# Shaping a minibinder against SepF

The target is SepF, a bacterial cell division protein, here from Acidimicrobiales. The site is a mostly helical surface, where aromatic side chains and small glycines lie among charged and polar residues, with loops at its edges.

Target sequence: MSNTVRTLPPESTGTVRPLQPAATAKPSTVTPKSFNDVQEMADRFKGKQPVIVNLQGVDAELSRRIIDFASGVCYGGAGQMERITHQVYLLTPSDVEVSDEDRRYLGD

The binder has 81 residues and meets the site with two helices.

Starting binder sequence: MSEKELKKLRFKAFSDFLDKFFEKFQKAQEEIAEEKKKAGEDVSEDEIENEAADEIRDAFYETLEEFIKIVKKFEEKEKKS

In silico complex, binder last:
């Protein structure tokens, strides 16, 4: 013997096990202080990790540069960009979901 | 090619596009920093980064639009076959 009892996942809760959107991923927060900080945002996006970009306290010119770049990243990657609140944005790669609970948890 | 494989290929190509963009961004920062050093200017890293970002901003969007055109054309071909 092999451990042959793979036939029984009696995980018989029988309830609808959520089909994991495999990609319920915890977002991480980037608080950019310069344009170079968007590379971390892009690296996480390439890794299929959602990113919260916190622009509160960032001056208008840098904010515009970052928003323009972030929107281009989402456009090219077929992801989504949404404003969570004033000057806080969530970038979500394609095929990835972020729960409402996770959004609120990371909203320091 | 399956739809899933096509999505993976597109995302990989976009990842490569971003890598090349950041290589150019880094190179622009290095060139600006060298020019400022030769001129005897003492500027912050943030000033260098912002200047480099402004210099390559239009190129980013132009190449991104071209990337999207190529991807859409490729995707349309795959759907026809």
């Amino acid at each position: 013997m092999s451990n042959t009892v793979r036939t029984l996942p009696p995980e018989s809760t029988g309830t609808v096990r959520p089909l994991q959107p495999a990609a319920t991923a915890k977002p991480s927060t980037v608080t950019p202080k310069s344009f170079n900080d968007v590379q971390e945002m892009a690296d996480r996006f390439k890794g299929k990790q959602p990113v919260i970009v916190n622009l509160q306290g960032v001056d208008a010119e840098l904010s515009r540069r970052i928003i323009d770049f972030a929107s281009g990243v989402c456009y090219g990657g077929a992801g989504q960009m949404e404003r969570i609140t004033h000057q806080v944005y969530l970038l979500t790669p394609s095929d990835v979901e972020v729960s409402d609970e996770d959004r609120r948890y990371l909203g320091d | 090619m399956s739809e899933k494989e096509l999505k993976k290929l597109r995302f990989k190509a976009f990842s490569d596009f971003l890598d090349k963009f950041f290589e150019k961004f880094q190179k622009a920062q290095e060139e600006i920093a060298e020019e400022k050093k030769k001129a005897g200017e003492d500027v912050s890293e943030d000033e260098i980064e912002n200047e480099a970002a402004d210099e390559i901003r239009d190129a980013f969007y132009e190449t991104l639009e071209e990337f999207i055109k190529i991807v859409k054309k490729f995707e349309e071909k795959e759907k026809k076959s």

Every structure and binding effect described here is a computational prediction, not a measurement. Each variant is made from the working design, meaning the best design so far, and is compared with it.

## 1. Binder position 53

Ala53, on the binder's second helix, rests against target Phe35. If we put tyrosine in place of Ala53, does the binder hold onto the target any differently?

Yes, it is predicted to hold on better. Tyr53 reaches both Phe35 and Arg65 of the target, and binder Glu49 gains a hydrogen bond to the Phe35 backbone. The ring probably fills space that alanine leaves empty. Tyr53 joins the working design.

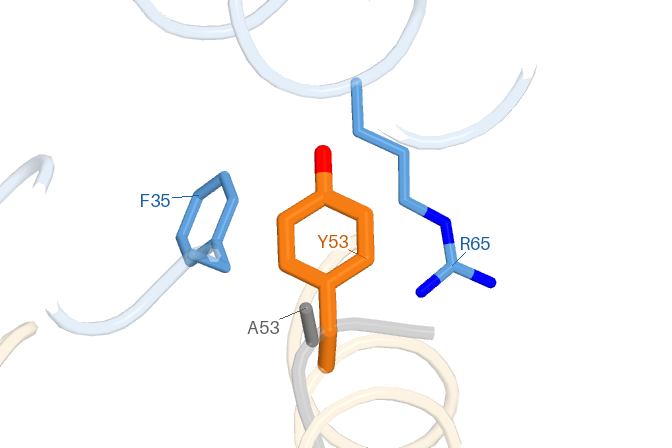
Tyrosine (orange) in place of binder Ala53 (gray), with target Phe35 and Arg65 in blue. These views use one predicted model apiece and draw its polar contacts as dashes; the discussion ignores those that don't recur across predictions.

## 2. Binder position 60

Phe60, on the second helix, lies against target Phe69. Does asparagine in place of Phe60 make a better or a worse binder?

A far worse binder, by prediction. Asn60 finds no lasting contact, and the losses spread: binder Phe11 leaves target Phe45, and binder Leu18 leaves target Val73. A small polar amide seems a poor replacement for a ring that may steady the wider interface. Phe60 stays.

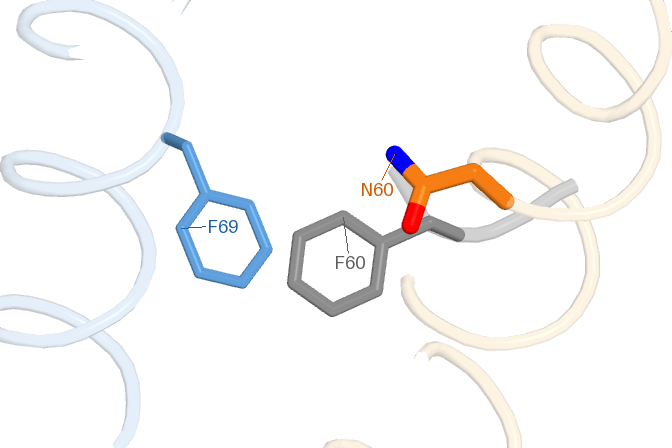
Asparagine in place of binder Phe60, with target Phe69.

## 3. Binder position 18

Leu18, on the first helix, touches target Lys46 and Val73. Does glutamine in place of Leu18 strengthen the binder's hold?

No, predicted binding gets weaker. Gln18 only grazes target Ala42, Lys46 and Val73. Valine and the carbon stem of lysine offer a nonpolar surface, which likely suits leucine better than an amide that needs hydrogen bond partners. Leu18 is kept.

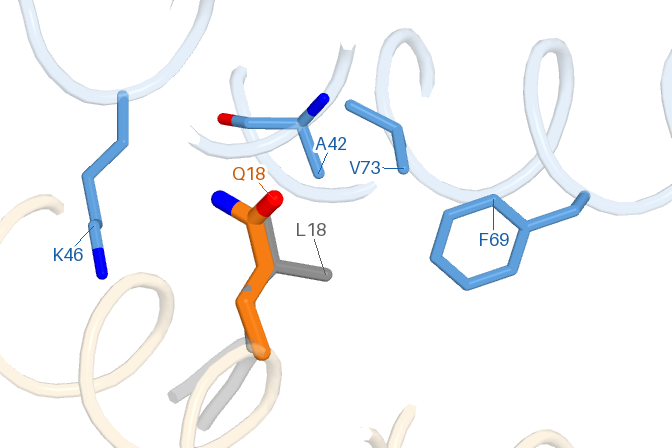
Glutamine in place of binder Leu18, with target Ala42, Lys46, Phe69 and Val73.

## 4. Binder position 21

Phe21, on the first helix, meets target Phe35 and Phe69. With leucine in place of Phe21, does the binder hold on any differently?

Yes, it is expected to lose some hold. Leu21 keeps target Phe69 but no longer reaches Phe35, although binder Phe60 picks up target Gly72. Both side chains are hydrophobic, so the ring's size and shape probably make the difference. Phe21 remains.

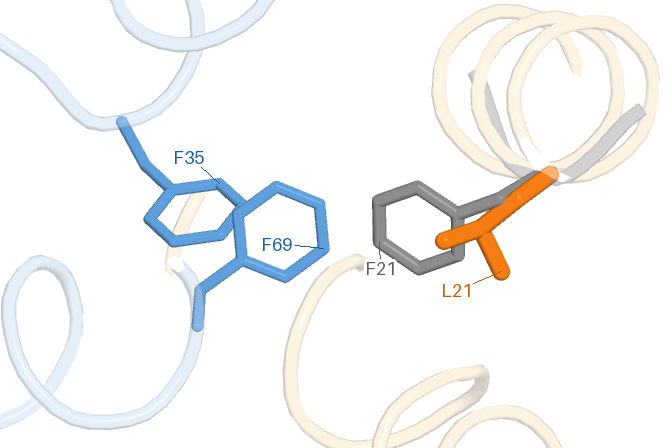
Leucine in place of binder Phe21, with target Phe35 and Phe69.

## 5. Binder position 68

Ile68, on the second helix, leans on target Tyr75. Would you expect a better or a worse binder with valine in place of Ile68?

The prediction is a better binder. Val68, one carbon smaller, still meets target Tyr75, while binder Phe11 loses its contact with target Gly77. The shorter side chain may fit more easily beside the ring, but the contacts do not explain the gain. Val68 is carried forward.

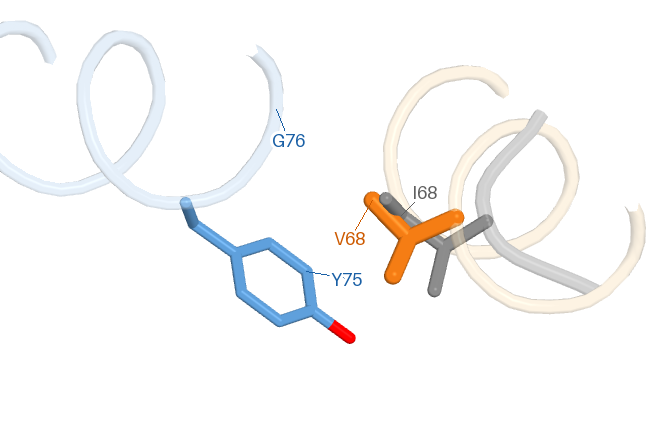
Valine in place of binder Ile68, with target Tyr75 and Gly76.

## 6. Binder positions 49 and 64

On the second helix, Glu49 hydrogen-bonds to target Ser34, Asn36 and the backbone of Phe35 and Asn36, while Leu64 covers target Gly72 and Tyr75. Do glutamine in place of Glu49 and phenylalanine in place of Leu64 together strengthen binding?

No, computed binding weakens. Gln49 keeps the bonds to target Ser34 and the backbone, but Phe64 only brushes target Gly72, and binder Glu65 loses its hydrogen bond to target Tyr75. The ring may fit poorly, though this variant alone cannot separate the two substitutions. The pair is not adopted.

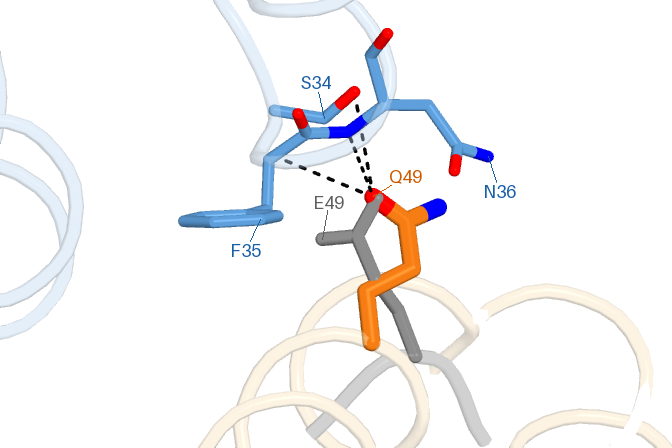
Glutamine in place of binder Glu49, with target Ser34, Phe35 and Asn36.

## 7. Binder position 14

Phe14, on the first helix, lies across target Val73, Gly76 and Gly77. If we put leucine in place of Phe14, does the hold change?

Yes, the modelled hold loosens. Leu14 retains target Val73 and Gly76 but misses Gly77. Binder Leu64 and Glu65 also leave target Tyr75, while binder Arg10 gains bonds to the nearby target backbone. Glycines leave the backbone exposed, and a broad ring probably covers it better. Phe14 stays.

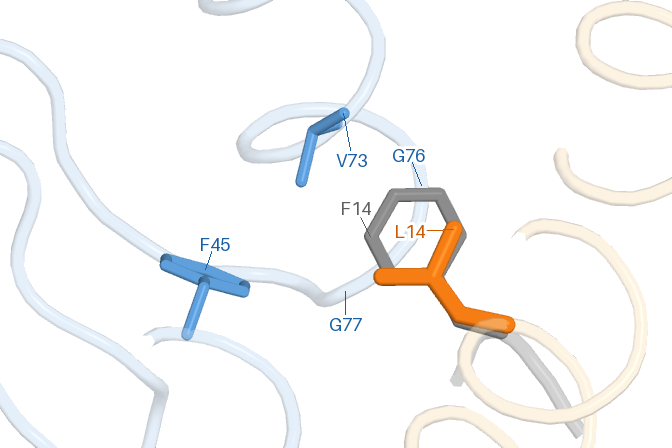
Leucine in place of binder Phe14, with the old binder laid onto the new pose and target Phe45, Val73, Gly76 and Gly77 drawn.

## 8. Binder position 64

Leu64 sits against target Gly72 and Tyr75. Does tyrosine in place of Leu64 turn this into a better or a worse binder?

A much worse one, according to the prediction. Tyr64 touches target Gly72 but not Tyr75, and binder Asn50, Tyr61 and Glu65 each lose a hydrogen bond to the target. The same bonds vanish in the variant containing Phe64, suggesting that a ring here is too bulky for the second helix to settle. Leu64 is retained.

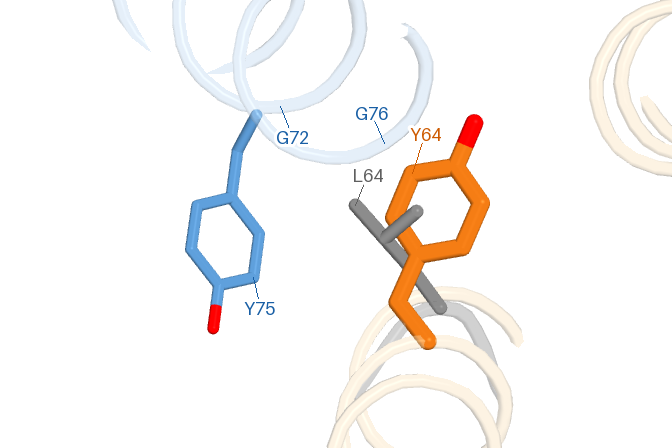
Tyrosine in place of binder Leu64, with target Gly72, Tyr75 and Gly76.

## 9. Binder position 22

Phe22, on the first helix, nestles among target Val38, Gln39, Ala42 and Phe69. Does aspartate in place of Phe22 strengthen the hold?

No, binding is predicted to weaken. Asp22 makes only a glancing contact with target Gln39, and binder Gln29 loses its hydrogen bond to target Asn36. A short, charged side chain likely leaves this largely nonpolar patch unfilled and is costly to bury. Phe22 stays.

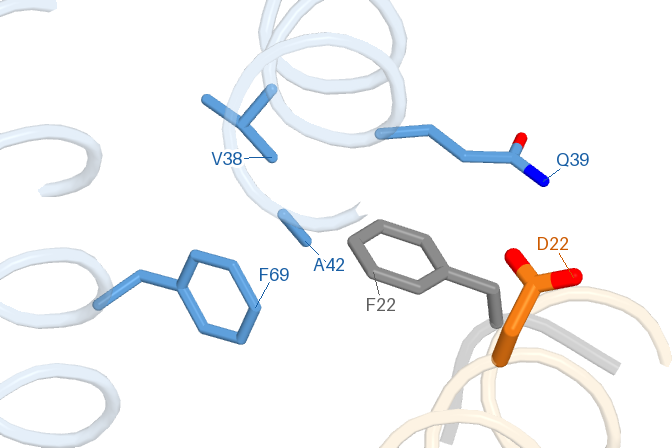
Aspartate in place of binder Phe22, with target Val38, Gln39, Ala42 and Phe69.

## 10. Binder position 67

Phe67, on the second helix, only skims target Gly76. With glutamate in place of Phe67, does the binder hold on any differently?

Yes, its computed hold is weaker. Glu67 has no stable target contact, binder Phe21 leaves target Phe35, and binder Asn50 loses its hydrogen bond to target Arg65. These distant shifts offer no clear explanation; the ring may help support the binder's own fold. Phe67 remains.

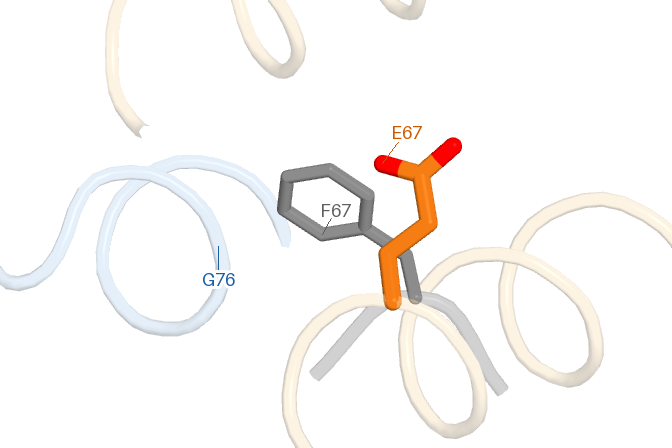
Glutamate in place of binder Phe67, with target Gly76.

## 11. Binder position 49

Glu49 bonds to the target stretch from Ser34 to Asn36. Does glutamine in place of Glu49, this time alone, give a better or a worse binder?

A better binder, as modelled. The neutral amide keeps the hydrogen bonds to target Ser34 and the backbone of Phe35 and Asn36. Among other shifts, binder Lys7 gains a salt bridge with target Asp95, and binder Tyr53 bonds to target Asp68. The negative charge appears unnecessary, and Phe64 now looks responsible for the earlier pair's setback. Gln49 enters the working design.

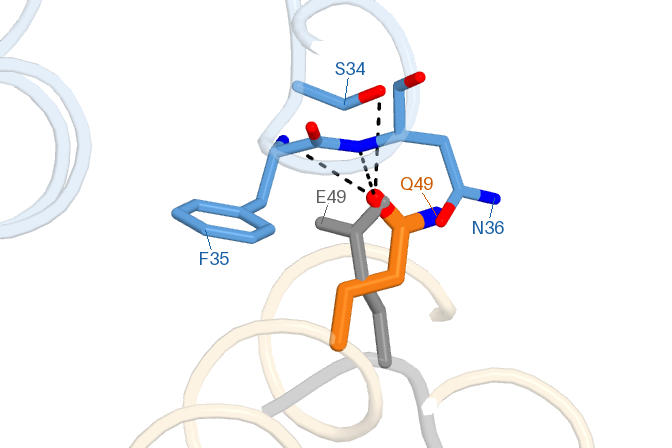
Glutamine alone in place of binder Glu49, with target Ser34, Phe35 and Asn36.

## 12. Binder position 14

Phe14 now touches target Phe45 as well as Val73, Gly76 and Gly77. Does alanine in place of Phe14 strengthen binding?

No, predicted binding gets far weaker. Ala14 loses target Phe45 and scarcely reaches the others. With leucine worse and alanine much worse, the likely need here is a side chain broad enough to cover the patch. Phe14 is kept.

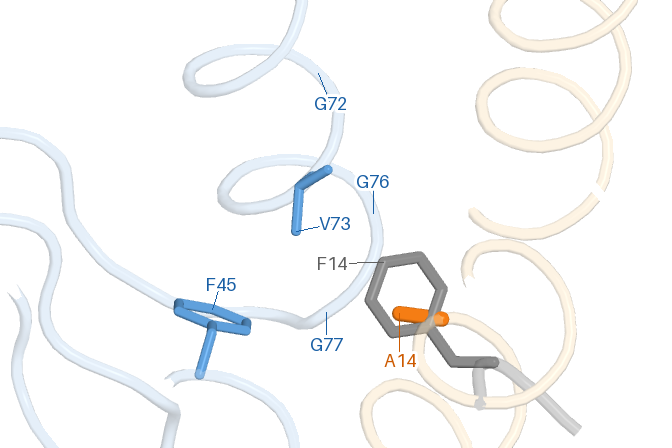
Alanine in place of binder Phe14, with target Phe45, Gly72, Val73, Gly76 and Gly77.

## 13. Binder positions 11 and 63

Phe11, on the first helix, rests on target Lys46 and Lys48; Thr63, on the second, has no lasting target contact. If we put tryptophan in place of Phe11 and lysine in place of Thr63, does the hold change?

Yes, the binder is expected to hold on better. Trp11 keeps both lysines, adds target Phe45, Gly77 and Pro93, and hydrogen-bonds to the backbone of target Lys46. Lys63 finds no steady partner on the target. Tryptophan's larger ring and its NH donor offer a plausible explanation, but neither substitution is tested alone. Both are carried forward.

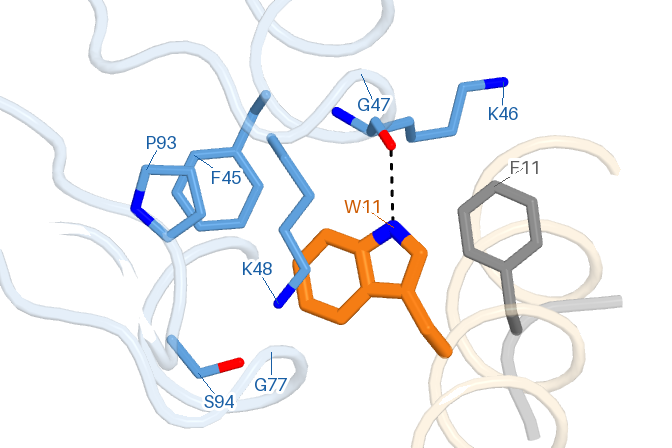
Tryptophan in place of binder Phe11, with target Phe45, Lys46, Lys48, Gly77 and Pro93 among the residues drawn.

## 14. Binder position 46

Asp46, on the binder's second helix, lightly brushes target Lys33 and Ser34. Does serine in place of Asp46 make a better or a worse binder?

Neither; predicted binding stays comparable. Ser46 just grazes target Ser34. This position at the rim probably contributes little with either side chain. The working design keeps Asp46.

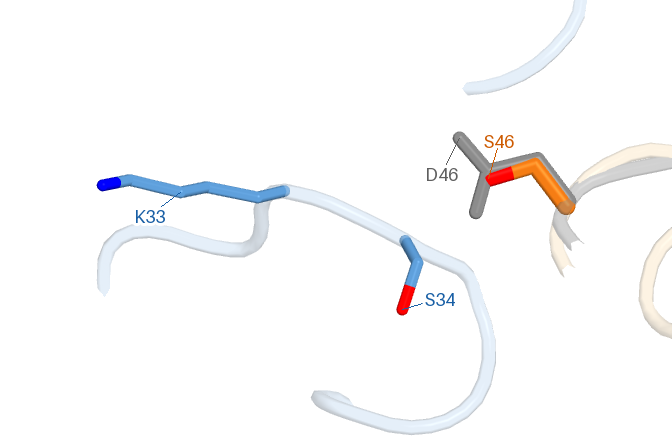
Serine in place of binder Asp46, with target Lys33 and Ser34.

## 15. Binder position 46 again

Does lysine in place of Asp46, reversing the charge that skirts target Lys33 and Ser34, strengthen the hold?

No, computed binding stays roughly where it was. The new binder lysine forms a salt bridge with target Asp59 and touches target Leu62. An exposed salt bridge competes with water and restrains a flexible side chain, which may cancel its benefit. Asp46 stays.

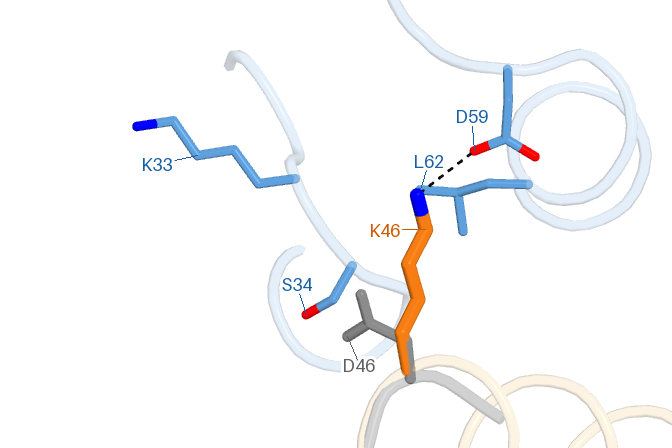
Lysine in place of binder Asp46, with target Lys33, Ser34, Asp59 and Leu62.

## 16. Binder position 34

Glu34, on the binder's first helix, makes no persistent contact with the target. With alanine in place of Glu34, does the binder hold on any differently?

Not really; the prediction is about the same. Ala34 also stays clear of the target, and both residues suit a helix, so probably little is disturbed. Glu34 remains.

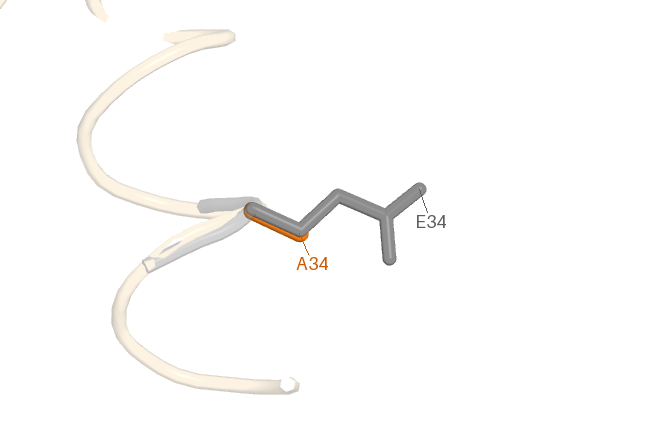
Alanine in place of binder Glu34, with no target residue near enough to draw.

## The resulting design and what SepF asks of a binder

The best design overall is variant 13, which carries Trp11, Gln49, Tyr53, Lys63 and Val68. It is predicted to bind far better than the starting design, and its interface is modelled with confidence.

Final binder sequence: MSEKELKKLRWKAFSDFLDKFFEKFQKAQEEIAEEKKKAGEDVSEDEIQNEAYDEIRDAFYEKLEEFVKIVKKFEEKEKKS

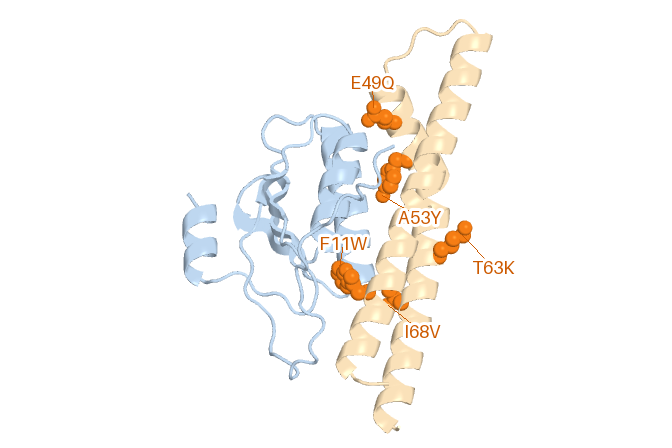
The final complex, with the target pale blue, the binder pale orange and the side chains that differ from the start as orange spheres.

The predictions favor a broad hydrophobic face, rich in aromatic rings. On the binder's first helix, Phe14 covers target Gly76 and Gly77, Leu18 meets target Val73, and Phe21 and Phe22 gather around target Phe69, joined there by binder Phe60 from the second helix. Binder Tyr53 extends this face toward target Phe35 and Arg65. Binder Trp11, favored in combination with Lys63, extends it toward target Phe45 and Pro93.

Beside target Tyr75, the predictions prefer modest aliphatic side chains: leucine at binder position 64 and valine at 68. At binder position 49, they favor neutral glutamine for hydrogen bonding to target Ser34 and the neighboring backbone. Binder Asp19, Asp54 and Arg57 form modelled salt bridges with target Lys46, Arg65 and Asp68, respectively, though no variant tests them.

The predictions argue against smaller or polar side chains at binder positions 14, 21, 22 and 60, a polar one at 18, a ring at 64 and an acid at 67. The substitutions tried at binder positions 34 and 46 leave expected binding about the same, even when one adds a salt bridge.